Design review of an antibody Fv against a Vibrio head-tail connector protein

Target, the Vibrio head-tail connector protein: MIELSEIKLQCRIEIEDTYEDRYLEMLLKAAQSYIDTFLNQKVRWDGSTGDIPLYHDIKLAVLMLIGHWYENREATTAINLKEVPLATNCLLEQYRVIQTGYLRDSV

Starting Fv: VH: EVQLVESGGGLVQPGGSLRLSCAASGFTIRDSAIHWVRQAPGKGLEWVGWIIVHIGFTDYADSVKGRFTISADTSKNTAYLQMNSLRAEDTAVYYCARMDSGDDYWGQGTLVTVSS VL: DIQMTQSPSSLSASVGDRVTITCRASQDINYLLAWYQQKPGKAPKLLIYSASKLESGVPSRFSGSGSGTDFTLTISSLQPEDFATYYCQQEYETPYTFGQGTKVEIK

Folding the sequences together gives this model.
Amino acid sequence: MIELSEIKLQCRIEIEDTYEDRYLEMLLKAAQSYIDTFLNQKVRWDGSTGDIPLYHDIKLAVLMLIGHWYENREATTAINLKEVPLATNCLLEQYRVIQTGYLRDSV
Amino acid sequence: EVQLVESGGGLVQPGGSLRLSCAASGFTIRDSAIHWVRQAPGKGLEWVGWIIVHIGFTDYADSVKGRFTISADTSKNTAYLQMNSLRAEDTAVYYCARMDSGDDYWGQGTLVTVSS
Amino acid sequence: DIQMTQSPSSLSASVGDRVTITCRASQDINYLLAWYQQKPGKAPKLLIYSASKLESGVPSRFSGSGSGTDFTLTISSLQPEDFATYYCQQEYETPYTFGQGTKVEIK
């Protein structure tokens, strides 16, 4: 499970500052949706339902994606969901499901 | 000084289309997530969908998915709800809202009536 | 979809009374619950977010508690302006469903 405190650390927001908590949760939902779609399988985000565990590199990809979106919130240029950091997709590629169901071995 | 103003509501026949606008002032919608919430006459609140504007991420309630589309035009500081294939059960007051933080803002609502 | 069930559906109370409204989720939603107040002919107004955090400008007589599946909105000393319908909303997963509402009438 990804804690809000971890997201705040990534975004350099003080733990005590709850002003943007709802926005950060919305970004988390967007990141989870992106990753499930990219992988073509469901991650166990809350530890109960899904195809694969929340591996450490998937967690890192989530935090990198949220940090990227948060940093660019006030940028003057548009961002779309498909324009993610290359490092994020590289971390995720190994868990991507092909039609034959091939999966990376758990470590 | 922060305002959201919905417009574009009206009477439409089943199967018709309508586009609602949510004009924002006092803040920049690019920095926000904009939600659409509806309320049928005499009934409770129903979440319709949202857009996280600067990343373009949208999601919808199952009851409207495939028929409704949420978008935003940052140059006009306005979000939109495009409603297609309208049904009688879509009759409601439609609100747009910014629900990002401890400061929550809602428009006044605009009525959509779907009737033969 | 996550169902949200409010209790009671309506109540009558006197000015100064302590009023308690409950909201039950059909599954664990952590603390991701908001409470709204709606007066006739007006848009909803946020009172509480993240189960217990008071929205800016909301009087301190309003408080929220709970986590998991059971949540409570409390008005410690009911005022005449608190006549309204109150809704809970889960923000755990889309669609962000609302409870059916609780109408509070002032005697």

The site is a helical face running from R22 to S33, together with W69 and the loops around Y19 and R73. Binder residues are marked HC (heavy chain) or LC (light chain), unmarked residues are the target's, and numbering is sequential along each chain. At the start, CDR-H2 covers M26, L27 and W69, CDR-H1 meets the R73 loop, CDR-H3 lies along Y19 and Y23, and the light chain faces R22, E25 and K29. All structures and binding outcomes here are computer predictions, not measurements.

The first mutant combines HC R30->H, HC D31->K and HC G102->S. The arginine hydrogen-bonds to the backbone of N72, R73 and A75, the aspartate sits near the like-charged E74, and the glycine grazes Y19. In this model, the binder appears no better or worse, so the starting design stays. HC K31 forms a salt bridge with E74 and HC S102 a backbone bond with Y19, but HC H30 holds only A75 and HC D100 loses its bridge to R73. Gains and losses may cancel.

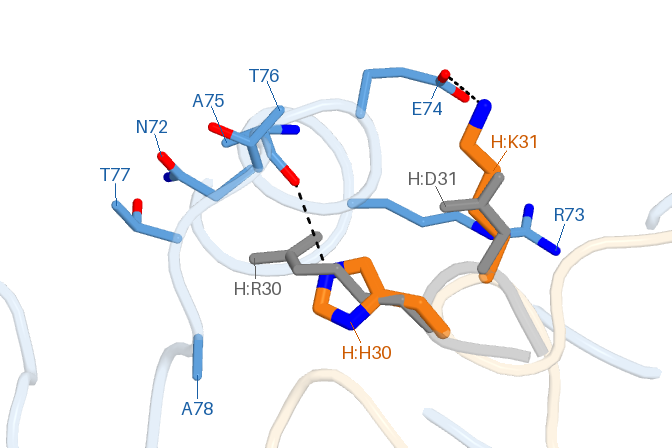
HC R30->H and HC D31->K beside N72 to A75, with old side chains gray, new ones orange and target residues blue. These views use one predicted model apiece and draw its polar contacts as dashes; the description keeps to bonds found in a majority of the models.

HC I52->V, HC F57->L and LC Y96->F alter residues that respectively rest on M26 and L27, cover A30 and S33, and brush K29. Predicted affinity declines sharply. The model finds no reliable placement for this mutant, so contacts cannot explain the result.

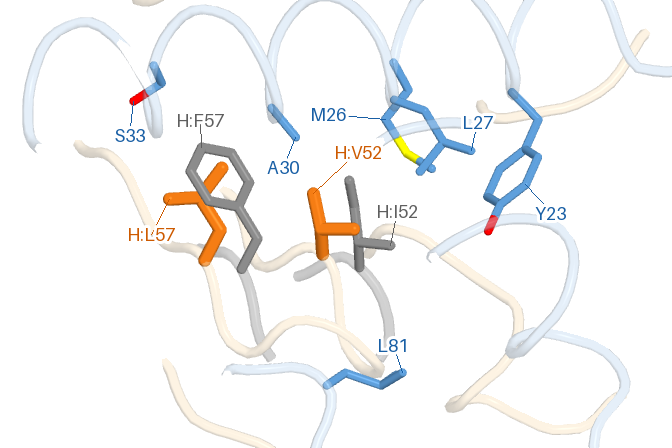
HC F57->L and HC I52->V with M26, L27, A30 and S33.

HC D31->E lengthens the acid near E74, at a position whose backbone bonds to R73. Binding is predicted to be enhanced, and this becomes the running best. The glutamate lies against both R73 and E74, so the added packing probably outweighs the remaining charge repulsion.

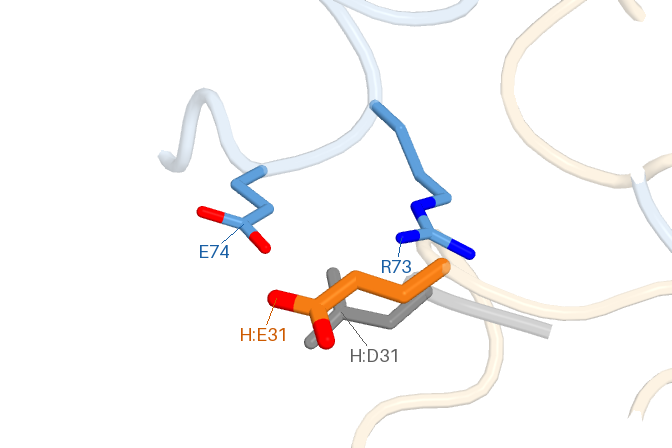
HC D31->E with R73 and E74.

HC F57->L, LC N30->L and LC Y96->R replace the ring over A30 and S33 and residues that skim M1 and K29. The modelled binder appears worse. LC L30 gains packing on M1, but HC L57 no longer reaches S33 and HC I52 loses L27. Thinner coverage of the helix may be responsible.

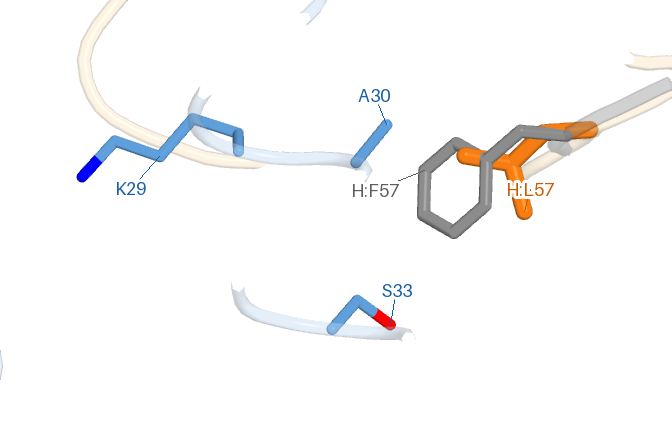
HC F57->L with K29, A30 and S33.

HC E31->D, HC H54->T and HC D103->W come next. The glutamate leans on R73 and E74, the histidine hydrogen-bonds to Y23 and the W69 backbone, and the aspartate bonds to Y19. Computed affinity declines. The hydrogen bonds to Y23, W69 and Y19 go, as does the glutamate's packing, and any of these losses could contribute.

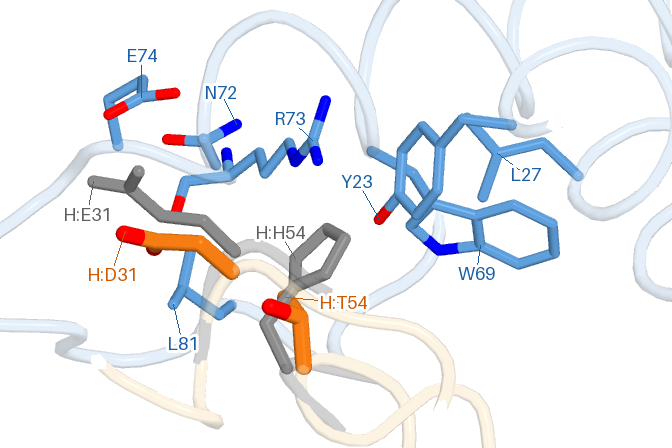
HC H54->T and HC E31->D with Y23, W69, R73 and E74.

LC E91->T replaces an acid that forms a salt bridge with R22. Binding is expected to be greatly reduced. Threonine is short and neutral and hardly reaches R22, which suggests that this arginine needs a nearby countercharge.

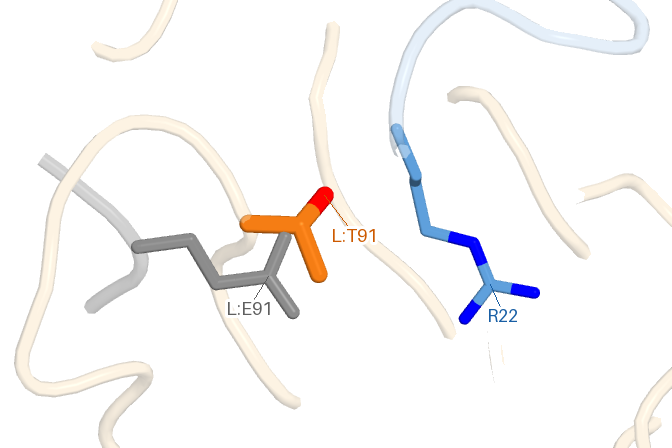
LC E91->T with R22.

HC I55->A trims a side chain that rests against W69. In this model, the mutant appears far worse at binding. Alanine still meets W69, but HC H35 and HC I52 both lose M26. The isoleucine's bulk may help seat the surrounding residues.

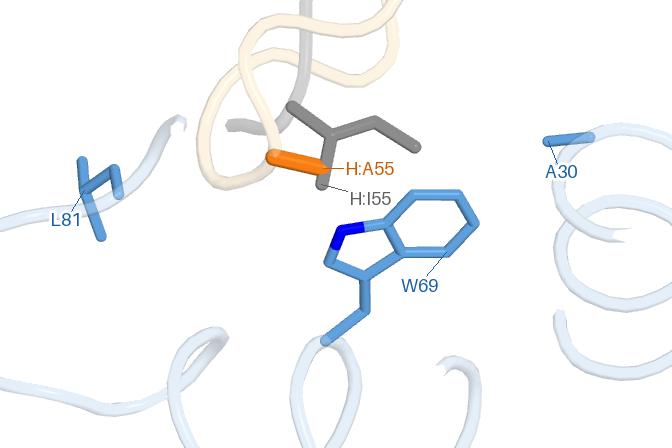
HC I55->A with A30, W69 and L81.

HC I52->T puts a hydroxyl where isoleucine contacts M26 and L27. Predicted affinity falls steeply. Threonine makes no lasting contact, and the bridge from HC D104 to R22 disappears. A smaller, polar residue seems poorly suited to this greasy patch.

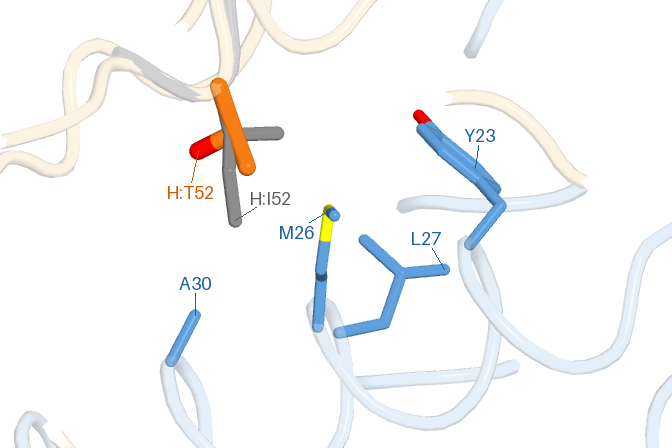
HC I52->T with Y23, M26 and L27.

HC I55->V, LC Y31->R and LC E91->W change the residues that touch W69, hydrogen-bond to E25 and pair with R22. Modelled binding is reduced. The valine touches W69 and L81, the arginine finds no stable partner, and the tryptophan lies against R22 and M26. That packing may only partly repay the lost salt bridge.

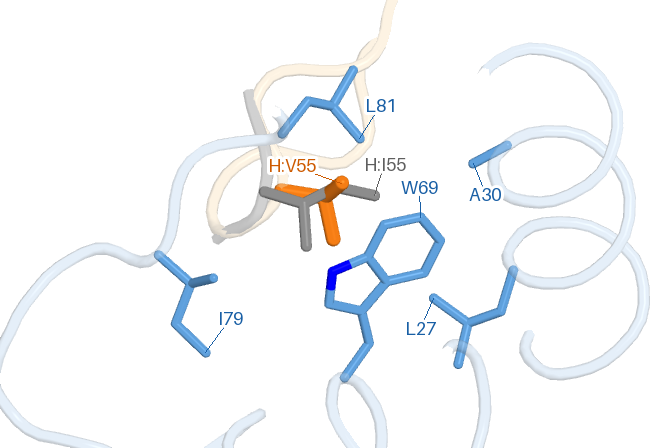
HC I55->V with W69, I79 and L81.

HC D100->I replaces a residue that contacts Y23 and M26 and shares a backbone hydrogen bond with Y23. The model suggests a worse binder. Isoleucine meets Y19 instead, and HC M99 and HC S101 lose their backbone bonds to R22. The aspartate probably helps hold CDR-H3 in shape.

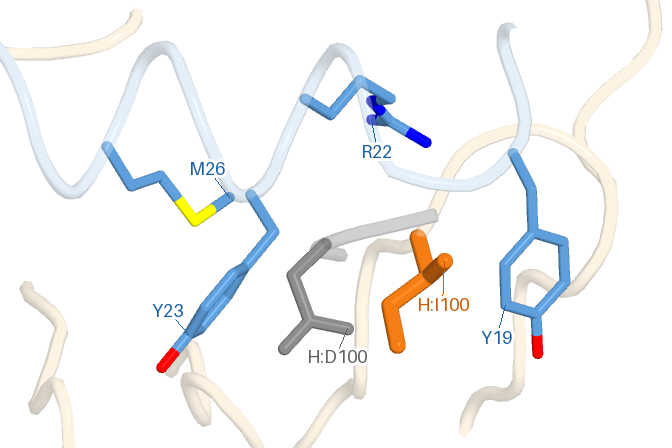
HC D100->I with Y19, R22, Y23 and M26.

LC Y31->Q, LC Y92->H and LC Y96->Q replace tyrosines that respectively bond to E25, bond to D46 and K29, and graze K29. Predicted affinity improves, and all three mutations join HC E31 in the running best. LC H92 keeps the backbone bond to K29, while neither glutamine makes a persistent contact. HC A33 gains M26 and HC F57 gains K29, so smaller light-chain residues may let the heavy chain settle closer.

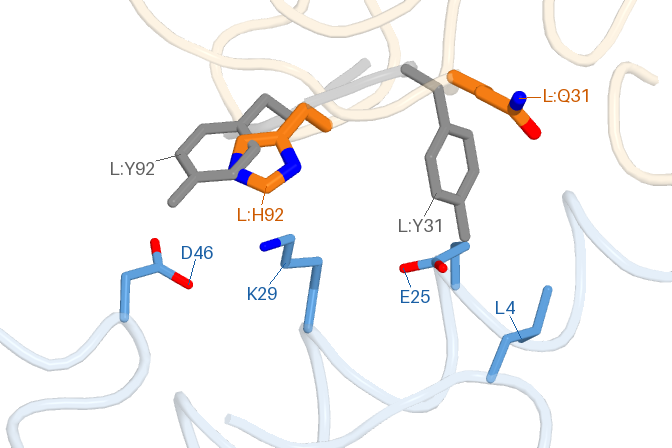
LC Y92->H and LC Y31->Q with E25, K29 and D46.

HC I52->N brings an amide to the position over M26 and L27. Binding is predicted to be much reduced. No dependable bound structure emerges, although the cost of burying a polar group there is a plausible cause.

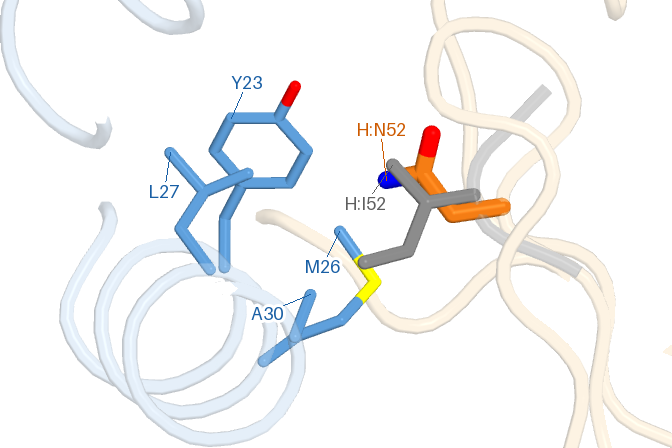
HC I52->N with Y23, M26 and L27.

HC E31->T removes the acid lying against R73 and E74. In this model, the binder appears worse. Threonine keeps the backbone bond and packing with R73 but loses E74, again suggesting that reach matters more here than relieving repulsion.

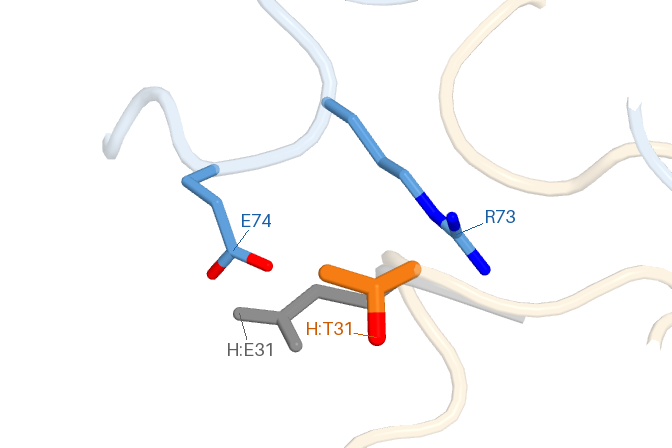
HC E31->T with R73 and E74.

HC E31->G, HC W50->Y and LC L32->R alter the same glutamate, a ring spanning M26 and K29, and a leucine against E25. Computed affinity declines. LC R32 gains a salt bridge with E25, but glycine keeps only the backbone bond to R73 and tyrosine misses K29. The lost packing likely outweighs the new charge pair.

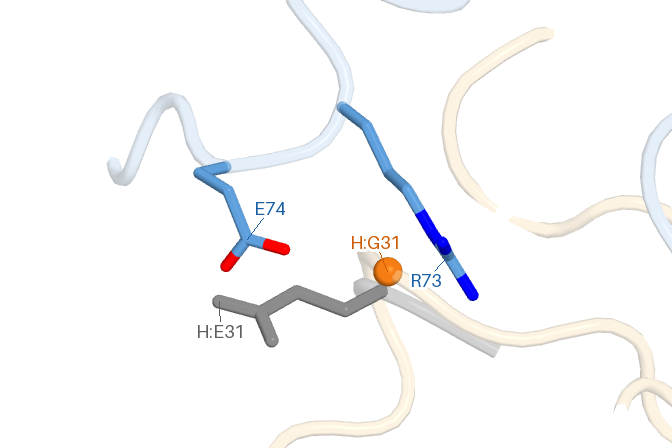
HC E31->G with R73 and E74.

HC E31->L, LC L32->H and LC Q89->R change the residues on R73 and E74, on E25, and at the edge of R22. Expected binding is greatly reduced. The complex cannot be modelled with confidence, so repulsion between LC R89 and R22 is only a guess.

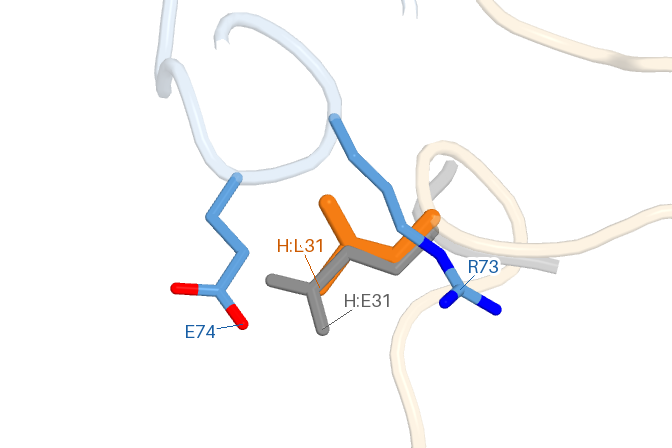
HC E31->L laid onto the earlier design's pose, with R73 and E74.

HC I55->A shortens the W69 contact again, now alongside the revised light chain. The modelled binder once more appears far worse. Alanine still touches W69, but HC H35 loses M26, HC F57 loses K29 and HC D100 loses its bridge to R73. The effect again seems to spread beyond the mutated position.

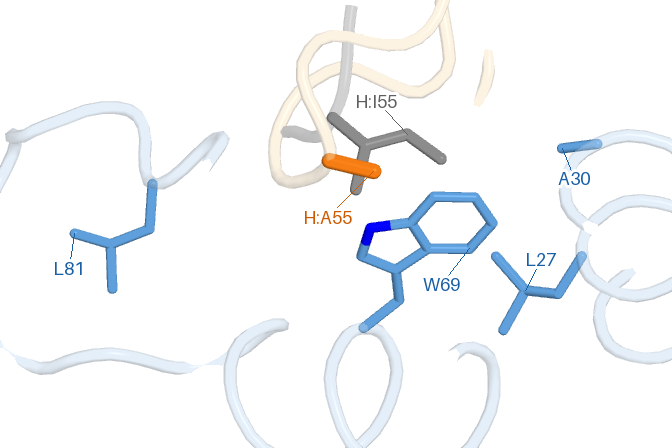
HC I55->A with L27, A30, W69 and L81.

HC R98->K, LC Y49->L and LC E93->D change a positive charge close to R73, a framework ring on T18 and an acid that scarcely reaches K29. Predicted affinity improves, and all three are carried forward. HC K98 has no regular target contact, LC L49 rests on R22, and LC D93 forms a salt bridge with K29. Less repulsion, the new packing and the charge pair could each help, but their effects are not separated.

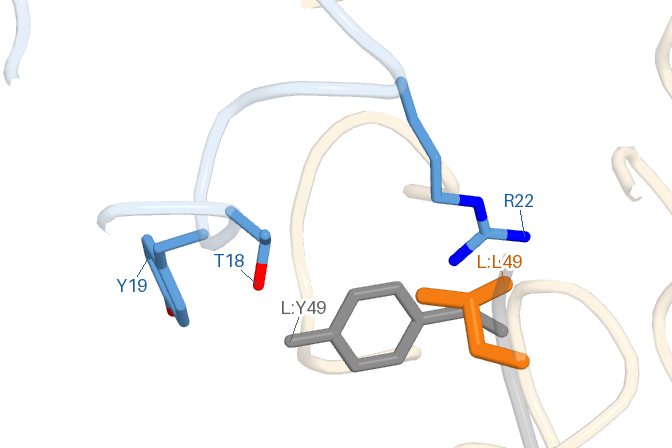
LC Y49->L with T18, Y19 and R22.

HC R30->M, HC I55->M and HC D100->E replace the arginine bonded to the R73 and A75 backbone, the isoleucine on W69, and the aspartate engaging Y23 and R73. Binding is predicted to be sharply reduced. HC M55 touches W69 and L81, but HC M30 and HC E100 make only glancing contact. The lost polar interactions are a likely cause.

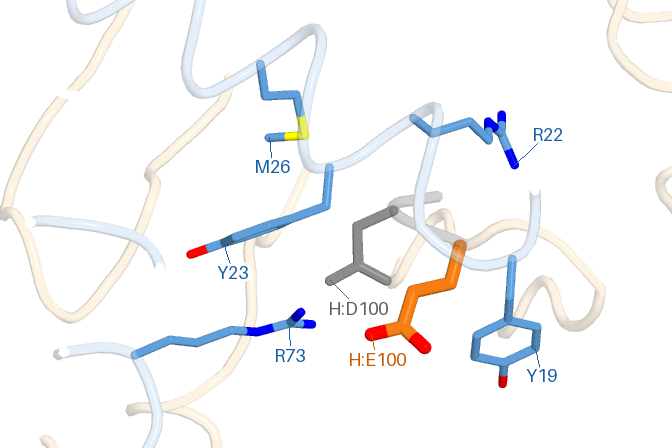
HC D100->E with Y19, R22, Y23 and R73.

The best design overall carries HC D31->E, HC R98->K, LC Y31->Q, LC Y49->L, LC Y92->H, LC E93->D and LC Y96->Q. It is predicted to bind far better than the start, with a confidently modelled interface.

Final Fv: VH: EVQLVESGGGLVQPGGSLRLSCAASGFTIRESAIHWVRQAPGKGLEWVGWIIVHIGFTDYADSVKGRFTISADTSKNTAYLQMNSLRAEDTAVYYCAKMDSGDDYWGQGTLVTVSS VL: DIQMTQSPSSLSASVGDRVTITCRASQDINQLLAWYQQKPGKAPKLLILSASKLESGVPSRFSGSGSGTDFTLTISSLQPEDFATYYCQQEHDTPQTFGQGTKVEIK

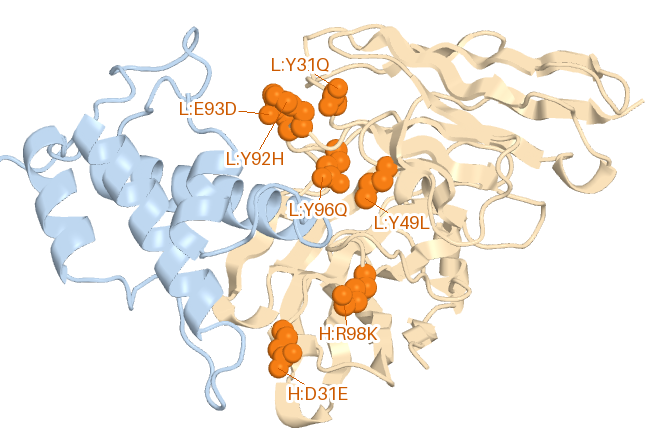
The whole final complex, with the target pale blue, the binder pale orange and side chains that differ from the start as orange spheres.

The predictions favor a hydrophobic centre, with isoleucine at HC 52 over Y23, M26 and L27, and isoleucine at HC 55 against W69. HC W50, HC H54 and HC F57 surround them and seem worth keeping, though they are changed only in combinations. Around that centre, the model prefers an acid at LC 91 for R22, aspartate at HC 100 for Y23 and R73, and a glutamate at HC 31 long enough to lie on both R73 and E74. HC R30 adds hydrogen bonds to that loop's backbone, HC D103 holds Y19, and HC D104 pairs with R22.

Grouped mutations also point toward residues smaller than tyrosine at LC 31, 49, 92 and 96, aspartate at LC 93 for K29, and lysine at HC 98. The predictions argue against small polar residues at HC 52, alanine at HC 55, removing the acid at LC 91 or HC 100, and giving up central packing for a new contact at the rim.